# Reading the TusB Interface: A Two-Helix Minibinder, Position by Position

## The chemistry of the site

The target is TusB, a sulfurtransferase complex subunit from Hahella, shown here as a sequence that may be one domain of the protein. TusB belongs to the machinery that relays sulfur for the modification of certain tRNAs.

Target sequence: MVLHIFNKGIRHRELLKTCAELIGPDDSLLLIEDGVIWAKEHRENALIQGLLDAGVKVYALKEDLMARGIAAADAIAIADYAQFVELTERHPRSVSWF

The site mixes several surfaces. A target helix presents Y81, A82, F84 and V85, then the more polar T88 and E89. Beside it runs a strand, R93 to S96, where a positive charge and two small hydroxyls flank V95. I5 lies near the strand, F98 follows it, and acidic residues (E33, E63, D64) sit around the edge. A binder has to cover greasy and aromatic surface without stranding the polar groups between.

The starting design is a 68-residue minibinder of two helices joined by a glycine-rich loop.

Starting design: SRADRIRELEGLIAKVERLIRRLERKIAAIRAAGGGSPEAKEEIQILRDKIEIHEILLRHLRAELAAL

The two are predicted to dock like this:
Amino acid sequence: MVLHIFNKGIRHRELLKTCAELIGPDDSLLLIEDGVIWAKEHRENALIQGLLDAGVKVYALKEDLMARGIAAADAIAIADYAQFVELTERHPRSVSWF
Amino acid sequence: SRADRIRELEGLIAKVERLIRRLERKIAAIRAAGGGSPEAKEEIQILRDKIEIHEILLRHLRAELAAL
């Protein structure tokens, strides 16, 4: 189980594609900072939908969603800072995609 | 309230700082036990990757606290 953390916005779709190709079904994705844009429901979100369809848990950081006025799609779990800490403790490995 | 938010952020910062120190102590213990095997080097790398994530979180928490 790996926690993948991704902070890049719309201009870095290729980095998210690489991340999605490496994520296993028991891994989790946490979107932070500009990466929370990927939590929105819109047609360009095929990469996130593919992860959700594969059973990957996708989280977005609450504080970053609020700061940007972004409403996460229903399938995205919202995590605050305390839950961010819990995610890092639950996953034996963590990887940043910055 | 602003005061409640400050206490929350300070509590989380203190917790993350303690988690980093625990991970650093684990690395030191592995090295003291002879830390050169491939298994020990892999374990150290896993712990270093977790420290990096906690440091990112810590910077985020500190930046938010400073903005209040």

Helix 1 lays L9 and L12 on the target's Y81, while helix 2 supplies most of the remaining contacts. Every structure and outcome below is computed by a prediction model, and none has been confirmed by experiment. Each variant is compared with the template, the best design so far.

## Helix 2 along the strand and T88

The first variant carries L9I on helix 1 and I53V on helix 2. Predicted outcome of L9I/I53V: it strongly stabilizes the complex with the target. I9 stays on Y81, as L9 did. I53 touches I5, F84, S94 and S96; V53 keeps the first three and meets V95 in place of S96. Elsewhere, K50 gains an H-bond to S94 and E52 one to S96. Valine is smaller than isoleucine, which may let helix 2 settle closer to the strand, though the pair is not separated. Both substitutions enter the template.

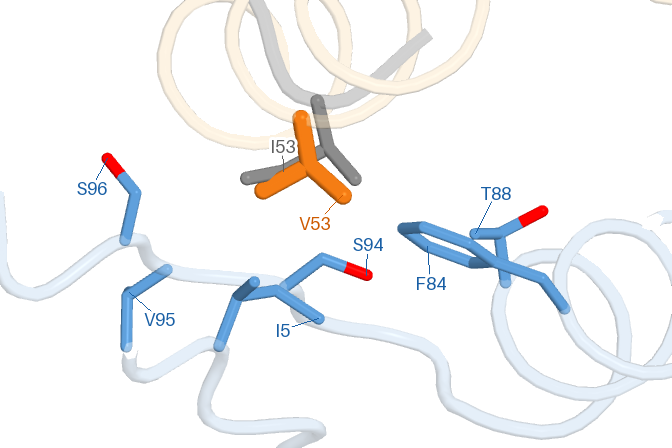
Close-up of I53V near target residues I5, F84, T88, S94, V95 and S96, with the old side chain in gray, the new one in orange and the target in blue. In every panel, a dashed line is a polar contact in that particular model; the text follows the consensus of the predictions, so the two can differ.

Next come D49E and L61E, both on helix 2. D49E/L61E, when placed in the template, is predicted to shift binding to the target very unfavorably. D49 rests on V95; E49 instead forms a salt bridge with the target's R93. E61 still touches Y81, as L61 did, but helix 1 loses I9's contact with Y81 and K15's salt bridge with E89. A likely factor is that E61 puts a negative charge where a nonpolar side chain met an aromatic ring. The new salt bridge does not make up for the change, and the template stands.

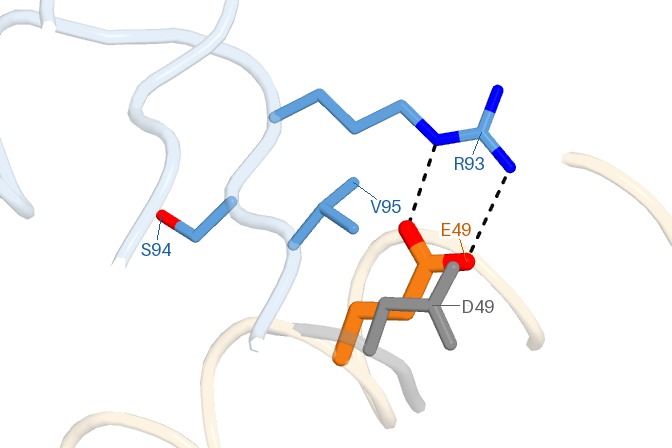
Close-up of D49E near target residues R93, S94 and V95.

H54L is a single substitution in the middle of helix 2. When introduced into this binder, H54L is predicted to improve binding to the target clearly. H54 makes an H-bond to T88 and also lies against it; L54 keeps only the nonpolar contact. The inference is that leucine suits the methyl group of T88 well enough to outweigh the lost H-bond. With no other edit present, the gain belongs to this position, and L54 joins the template.

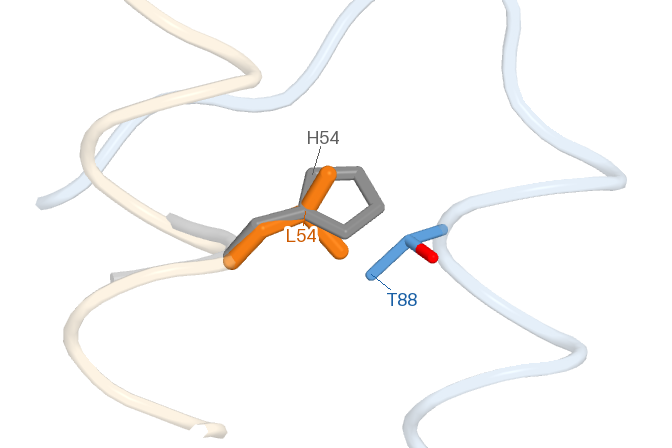
Close-up of H54L beside target residue T88.

The following variant combines R5M on helix 1 with L54V, L57I and L61N on helix 2. In the presence of R5M/L54V/L57I/L61N, predicted binding to the target appears greatly diminished. In the template, R5 pairs with E63, L54 covers T88, L57 sits on F84 and V85, and L61 sits on Y81. The model no longer places the altered binder with confidence, so its new contacts cannot be read. Polar N61 is a poor replacement for leucine on Y81, which may contribute, but the four changes cannot be told apart. None is kept.

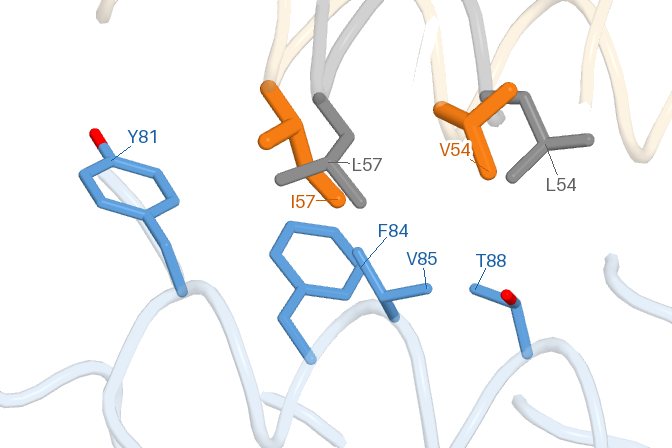
Close-up of L57I and L54V near target residues Y81, F84, V85 and T88.

## The loop and the Y81 end of helix 2

Here G35S and G36K alter the loop, E64H changes the far end of helix 2, and L68Q the last residue. Predicted outcome of G35S/G36K/E64H/L68Q: it clearly stabilizes the complex with the target. Positions 35, 36 and 68 have no steady target contact before or after. Residue 64 touches Y81 both as glutamate and as histidine, and histidine may suit that spot by offering an aromatic ring to another. Yet R5's salt bridge with E63 and I9's contact with Y81 both disappear, so the contacts do not really account for the gain. All four substitutions are carried forward.

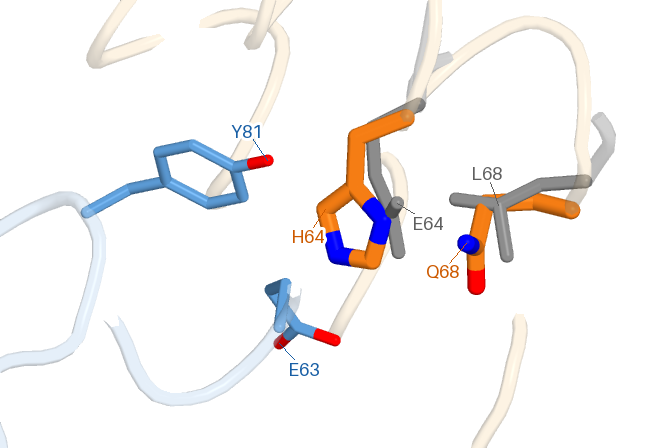
Close-up of E64H and L68Q near target residues E63 and Y81.

Another variant brings D49I, E52Q, H60Y and H64K together on helix 2. D49I/E52Q/H60Y/H64K, when placed in the template, is predicted to shift binding to the target very unfavorably. Y60 keeps H60's H-bond to E33 and spreads over I32, L61, Y81 and F84 as well, while K64 stays on Y81. On the strand side, I49 has only a weak hold near V95, and Q52 grazes S96 where E52 made an H-bond. Weaker polar pairing at S96 may outweigh the broader contact of Y60, though the edits are not separated. The template is unchanged.

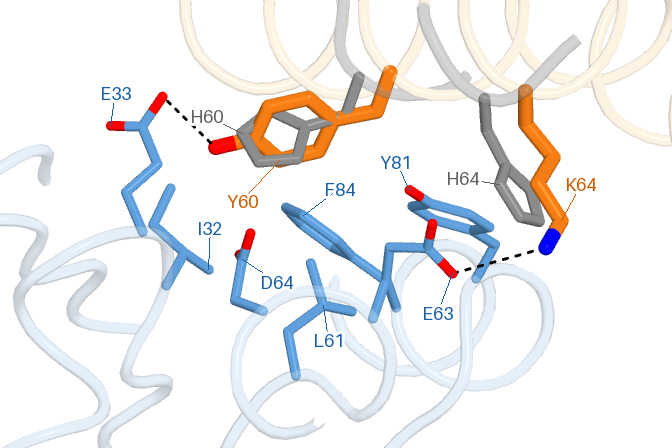
Close-up of H60Y and H64K near target residues I32, E33, L61, E63, D64, Y81 and F84.

## The F84, V85 and F98 surface

L57M tests one side chain at the center of helix 2. When introduced into this binder, L57M is predicted to impair binding to the target severely. M57 touches F84 and V85 just as L57 does, and the only listed loss is D49's contact with V95. Methionine is more flexible than leucine and may be costlier to hold in place, but the contacts alone do not explain so large an effect. L57 remains.

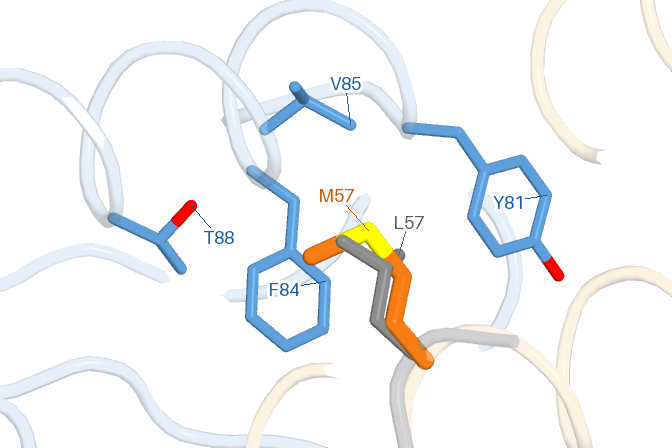
Close-up of L57M near target residues Y81, F84, V85 and T88.

Four helix 2 positions change in I46H, L54I, L57V and L61R. In the presence of I46H/L54I/L57V/L61R, predicted binding to the target appears greatly diminished. The template has I46 against R93, L54 on T88, L57 on F84 and V85, and L61 on Y81. The model offers no trustworthy placement for the variant. R61 would bring a charge to a spot that leucine fills with nonpolar surface, a plausible contributor among several. The template is kept.

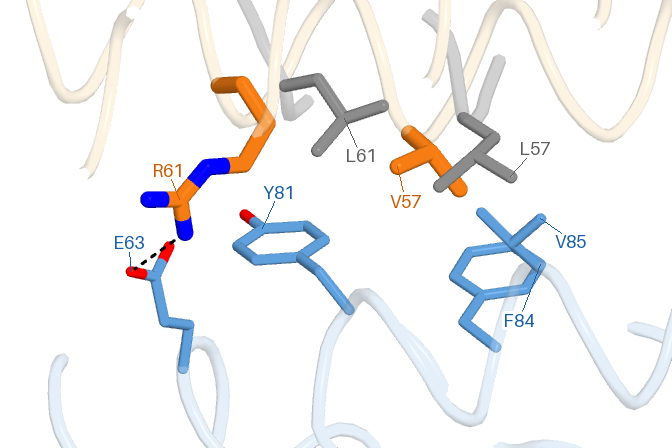
Close-up of L57V and L61R near target residues E63, Y81, F84 and V85.

I56M and H60F alter neighboring turns of helix 2. Predicted outcome of I56M/H60F: it strongly destabilizes the complex with the target. M56 stays on F98 and adds I32; F60 stays on E33 and Y81 and also adds I32. What goes missing is polar: H60's H-bond to E33, K50's to S94 and E52's to S96. Phenylalanine's side chain cannot form the H-bond to E33, which probably hurts, although M56 may share the blame. Neither edit is retained.

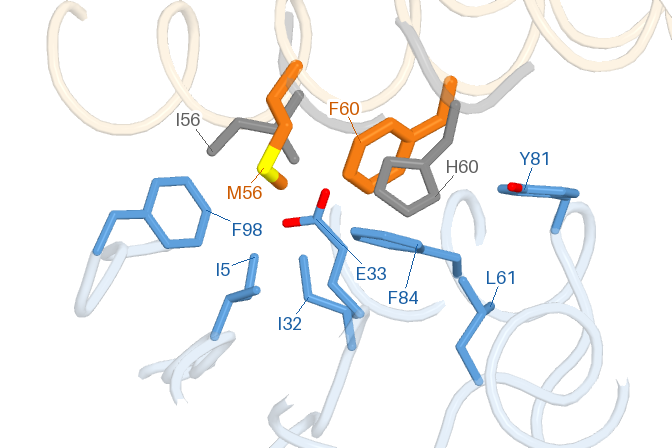
Close-up of H60F and I56M near target residues I5, I32, E33, L61, Y81, F84 and F98.

## Helix 1 and the connecting loop

Helix 1 takes L12K, K15A and L19A, and helix 2 takes I46V. L12K/K15A/L19A/I46V, when placed in the template, is predicted to shift binding to the target very unfavorably. L12 covers Y81 and A82, K15 lies on V85 and pairs with E89, L19 has only marginal contact, and I46 rests on R93. The variant's own pose is too uncertain to interpret. Losing the positive charge opposite E89 is one reasonable cause, not an isolated one. The template stays.

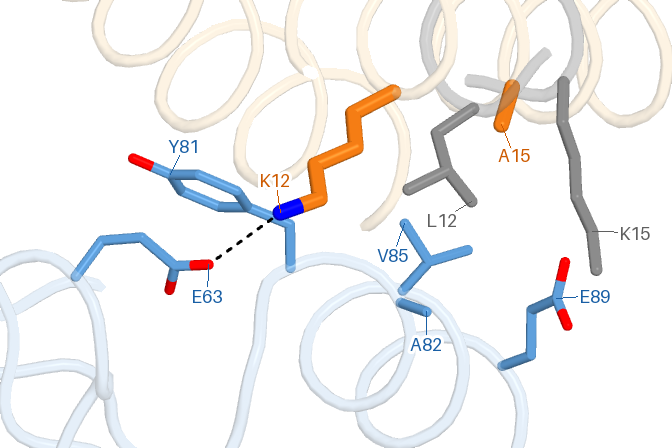
Close-up of L12K and K15A near target residues E63, Y81, A82, V85 and E89.

S35G returns one loop residue to glycine. When introduced into this binder, S35G is predicted to have essentially no effect on binding to the target. Neither residue has a steady target contact, which fits the result. The template keeps S35.

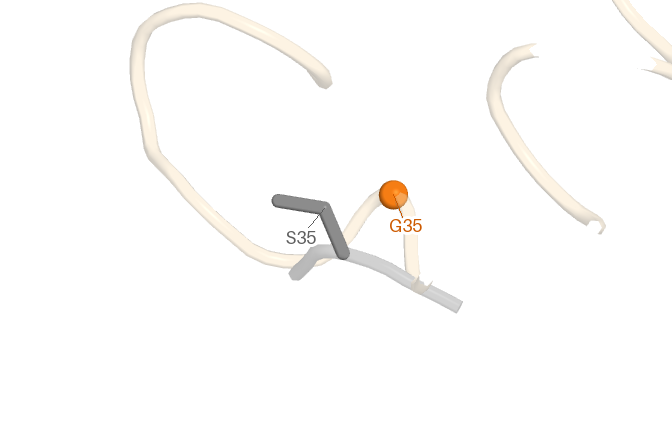
Close-up of S35G, with no target residue close enough to be drawn.

K15S on helix 1 is joined by E52D, L57P and L61I on helix 2. In the presence of K15S/E52D/L57P/L61I, predicted binding to the target appears greatly diminished. The template's K15–E89 salt bridge, E52–S96 H-bond and leucine contacts with F84, V85 and Y81 are all at stake, and the new pose is unreliable. Proline disrupts helices, so P57 in the middle of helix 2 is a strong suspect, but the other three changes are not cleared. The template is unaltered.

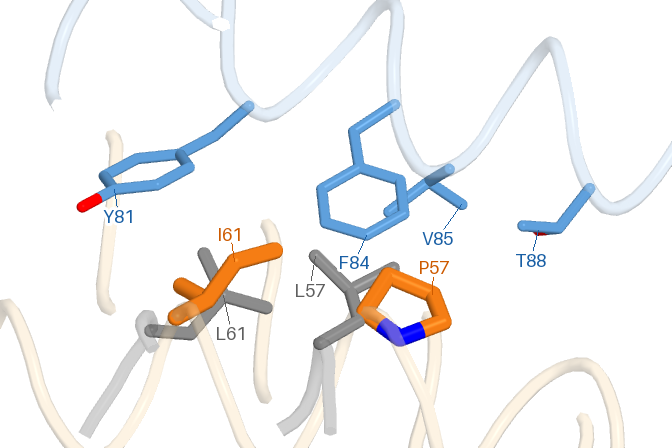
Close-up of L57P and L61I near target residues Y81, F84, V85 and T88.

## The S94–S96 strand and its flanks

D49W and V53F enlarge two side chains facing the strand. Predicted outcome of D49W/V53F: it strongly destabilizes the complex with the target. F53 reaches L3, F84 and T88 in addition to I5, S94 and V95, but loses S96. W49 gives up D49's contact with V95 for a faint one with S94, and E52 loses its H-bond to S96. The added bulk may hold helix 2 away from the strand's polar groups; which residue matters more is unresolved. Both are dropped.

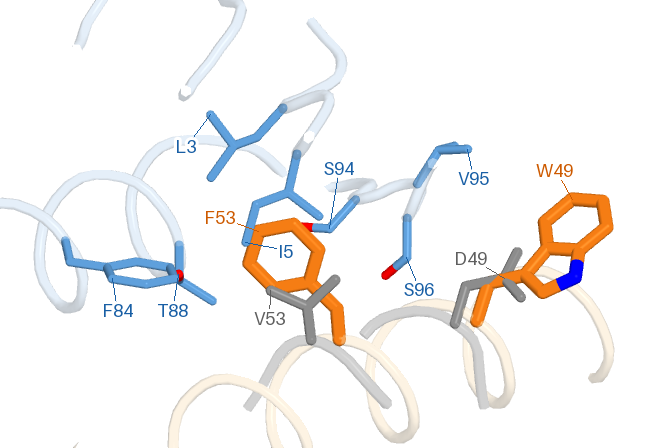
Close-up of V53F and D49W near target residues L3, I5, F84, T88, S94, V95 and S96.

L12I on helix 1 is paired with H64K on helix 2. L12I/H64K, when placed in the template, is predicted to shift binding to the target unfavorably, a plain loss. I12 keeps A82 but lets go of Y81, while K64 still touches Y81. E42 gains a salt bridge with R93, which does not rescue the variant. Isoleucine's different branching may cover Y81 less well than leucine, but H64K could also contribute. The template holds.

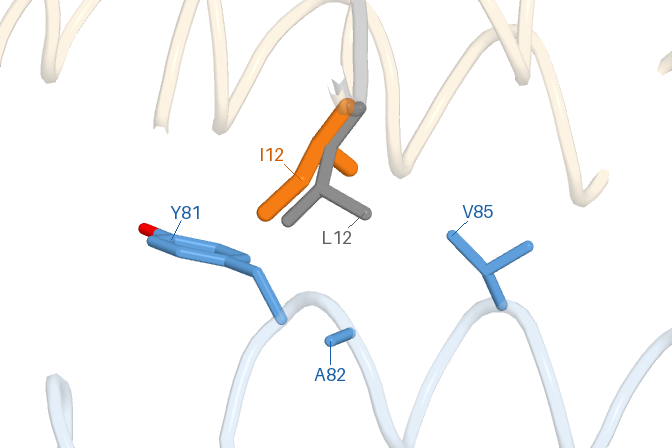
Close-up of L12I near target residues Y81, A82 and V85.

L19A on helix 1 comes with I46L, E52Q and L54F on helix 2. When introduced into this binder, L19A/I46L/E52Q/L54F is predicted to impair binding to the target severely. F54 stays on T88 and adds E89, but L46 leaves R93 for a slight touch on P92, and Q52 only skims S96. K50's H-bond to S94 is lost too. Neutral Q52 may pair less strongly with S96 than charged E52, one possible reason among four changes. None is adopted.

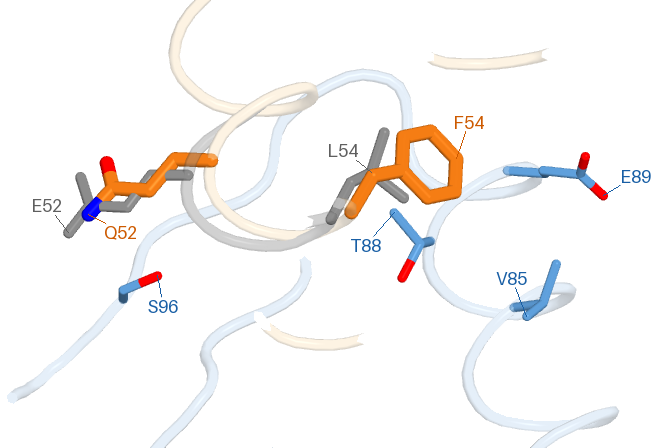
Close-up of L54F and E52Q near target residues V85, T88, E89 and S96.

## Helix 2 from F84 to the strand

L57F is again a lone substitution at the center of helix 2. In the presence of L57F, predicted binding to the target appears greatly diminished. L57 rests on F84 and V85; with F57 the model finds no dependable pose. Phenylalanine is larger and more rigid, and probably does not fit the space leucine occupies. L57 stays in the template.

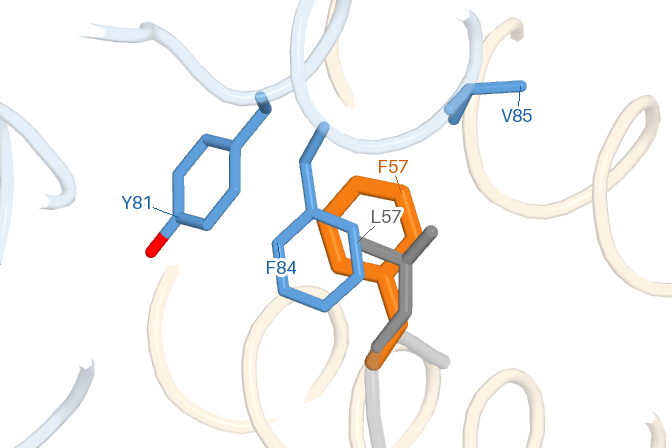
Close-up of L57F near target residues Y81, F84 and V85.

K36G in the loop accompanies L54R on helix 2. Predicted outcome of K36G/L54R: it strongly destabilizes the complex with the target. Position 36 contacts nothing in either form. R54 stays on T88 and its side chain forms an H-bond to the T88 backbone, but K50 loses its own H-bonds to the backbone of T88 and H91. Two positive side chains probably compete here, though K36G is not formally excluded as a cause. The template persists.

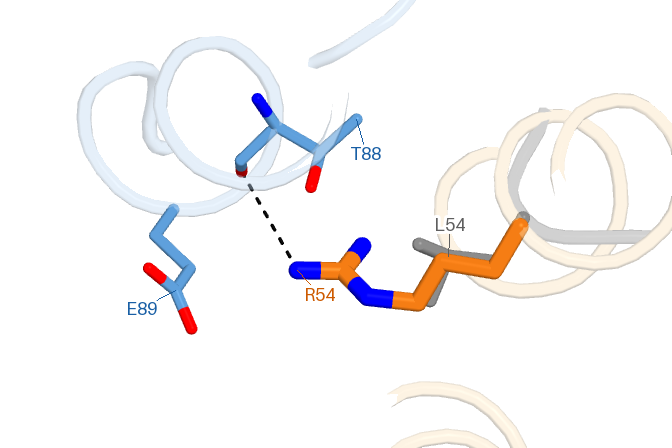
Close-up of L54R near target residues T88 and E89.

E8M on helix 1 is combined with I46Y, V53H and H60N on helix 2. E8M/I46Y/V53H/H60N, when placed in the template, is predicted to shift binding to the target very unfavorably. E8 barely reaches A82, but I46 covers R93, V53 lies on I5 and the strand, and H60 serves E33 and Y81. No reliable pose emerges for the variant. Polar H53 is a doubtful match for I5 and V95, yet the blame cannot be assigned. The template is final.

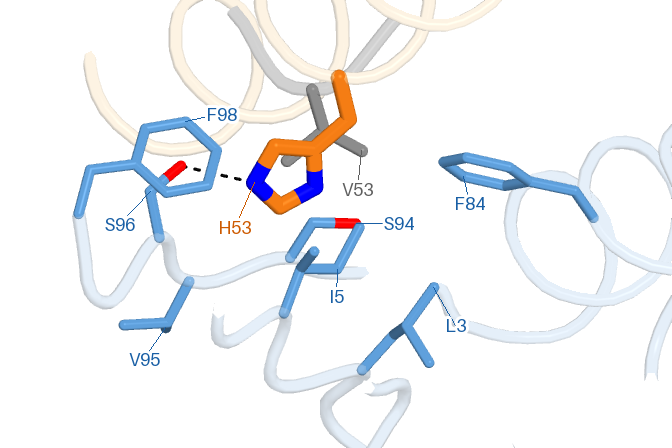
Close-up of V53H near target residues L3, I5, F84, S94, V95, S96 and F98.

The best design overall therefore combines L9I, G35S, G36K, I53V, H54L, E64H and L68Q, and is predicted to bind far better than the starting design.

Final design: SRADRIREIEGLIAKVERLIRRLERKIAAIRAAGSKSPEAKEEIQILRDKIEVLEILLRHLRAHLAAQ

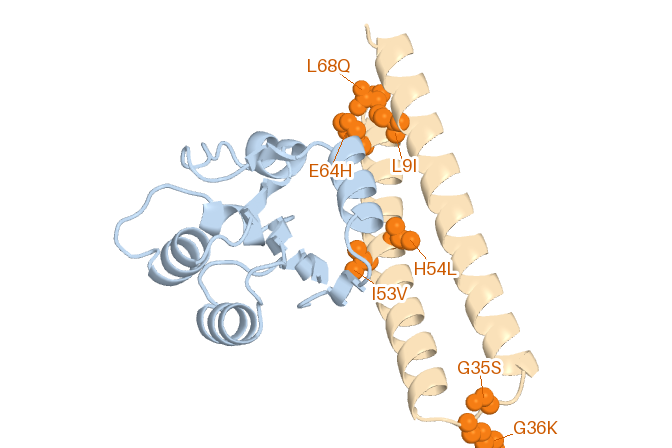
The whole final complex, with the target in pale blue, the binder in pale orange and the side chains that differ from the start as orange spheres.

## What this target wants from a binder

The predictions favor a helix 2 that is nonpolar at its center and polar toward the strand. Position 57, against F84 and V85, carries the clearest lesson: leucine is preferred, and methionine or phenylalanine alone costs a great deal. At 54, beside T88, leucine beats histidine on its own; valine, isoleucine, phenylalanine and arginine appear only in losing combinations.

Other preferences are more tentative, because edits came together. Position 53 seems to want a compact nonpolar side chain such as valine, not a bulky or polar one. Leucine is the safer choice at 61 and 12, both facing Y81. Glutamate at 52 suits S96, and K50, never varied, reaches S94 and the backbone of T88 and H91. K15 offers a positive charge to E89, and H60 combines contact on Y81 with an H-bond to E33.

The loop is more forgiving: serine and glycine at 35 are predicted to be equivalent. What to avoid is trading these polar pairings for extra bulk. Several variants touch more of the target, or gain a salt bridge with R93, and are still predicted to bind worse.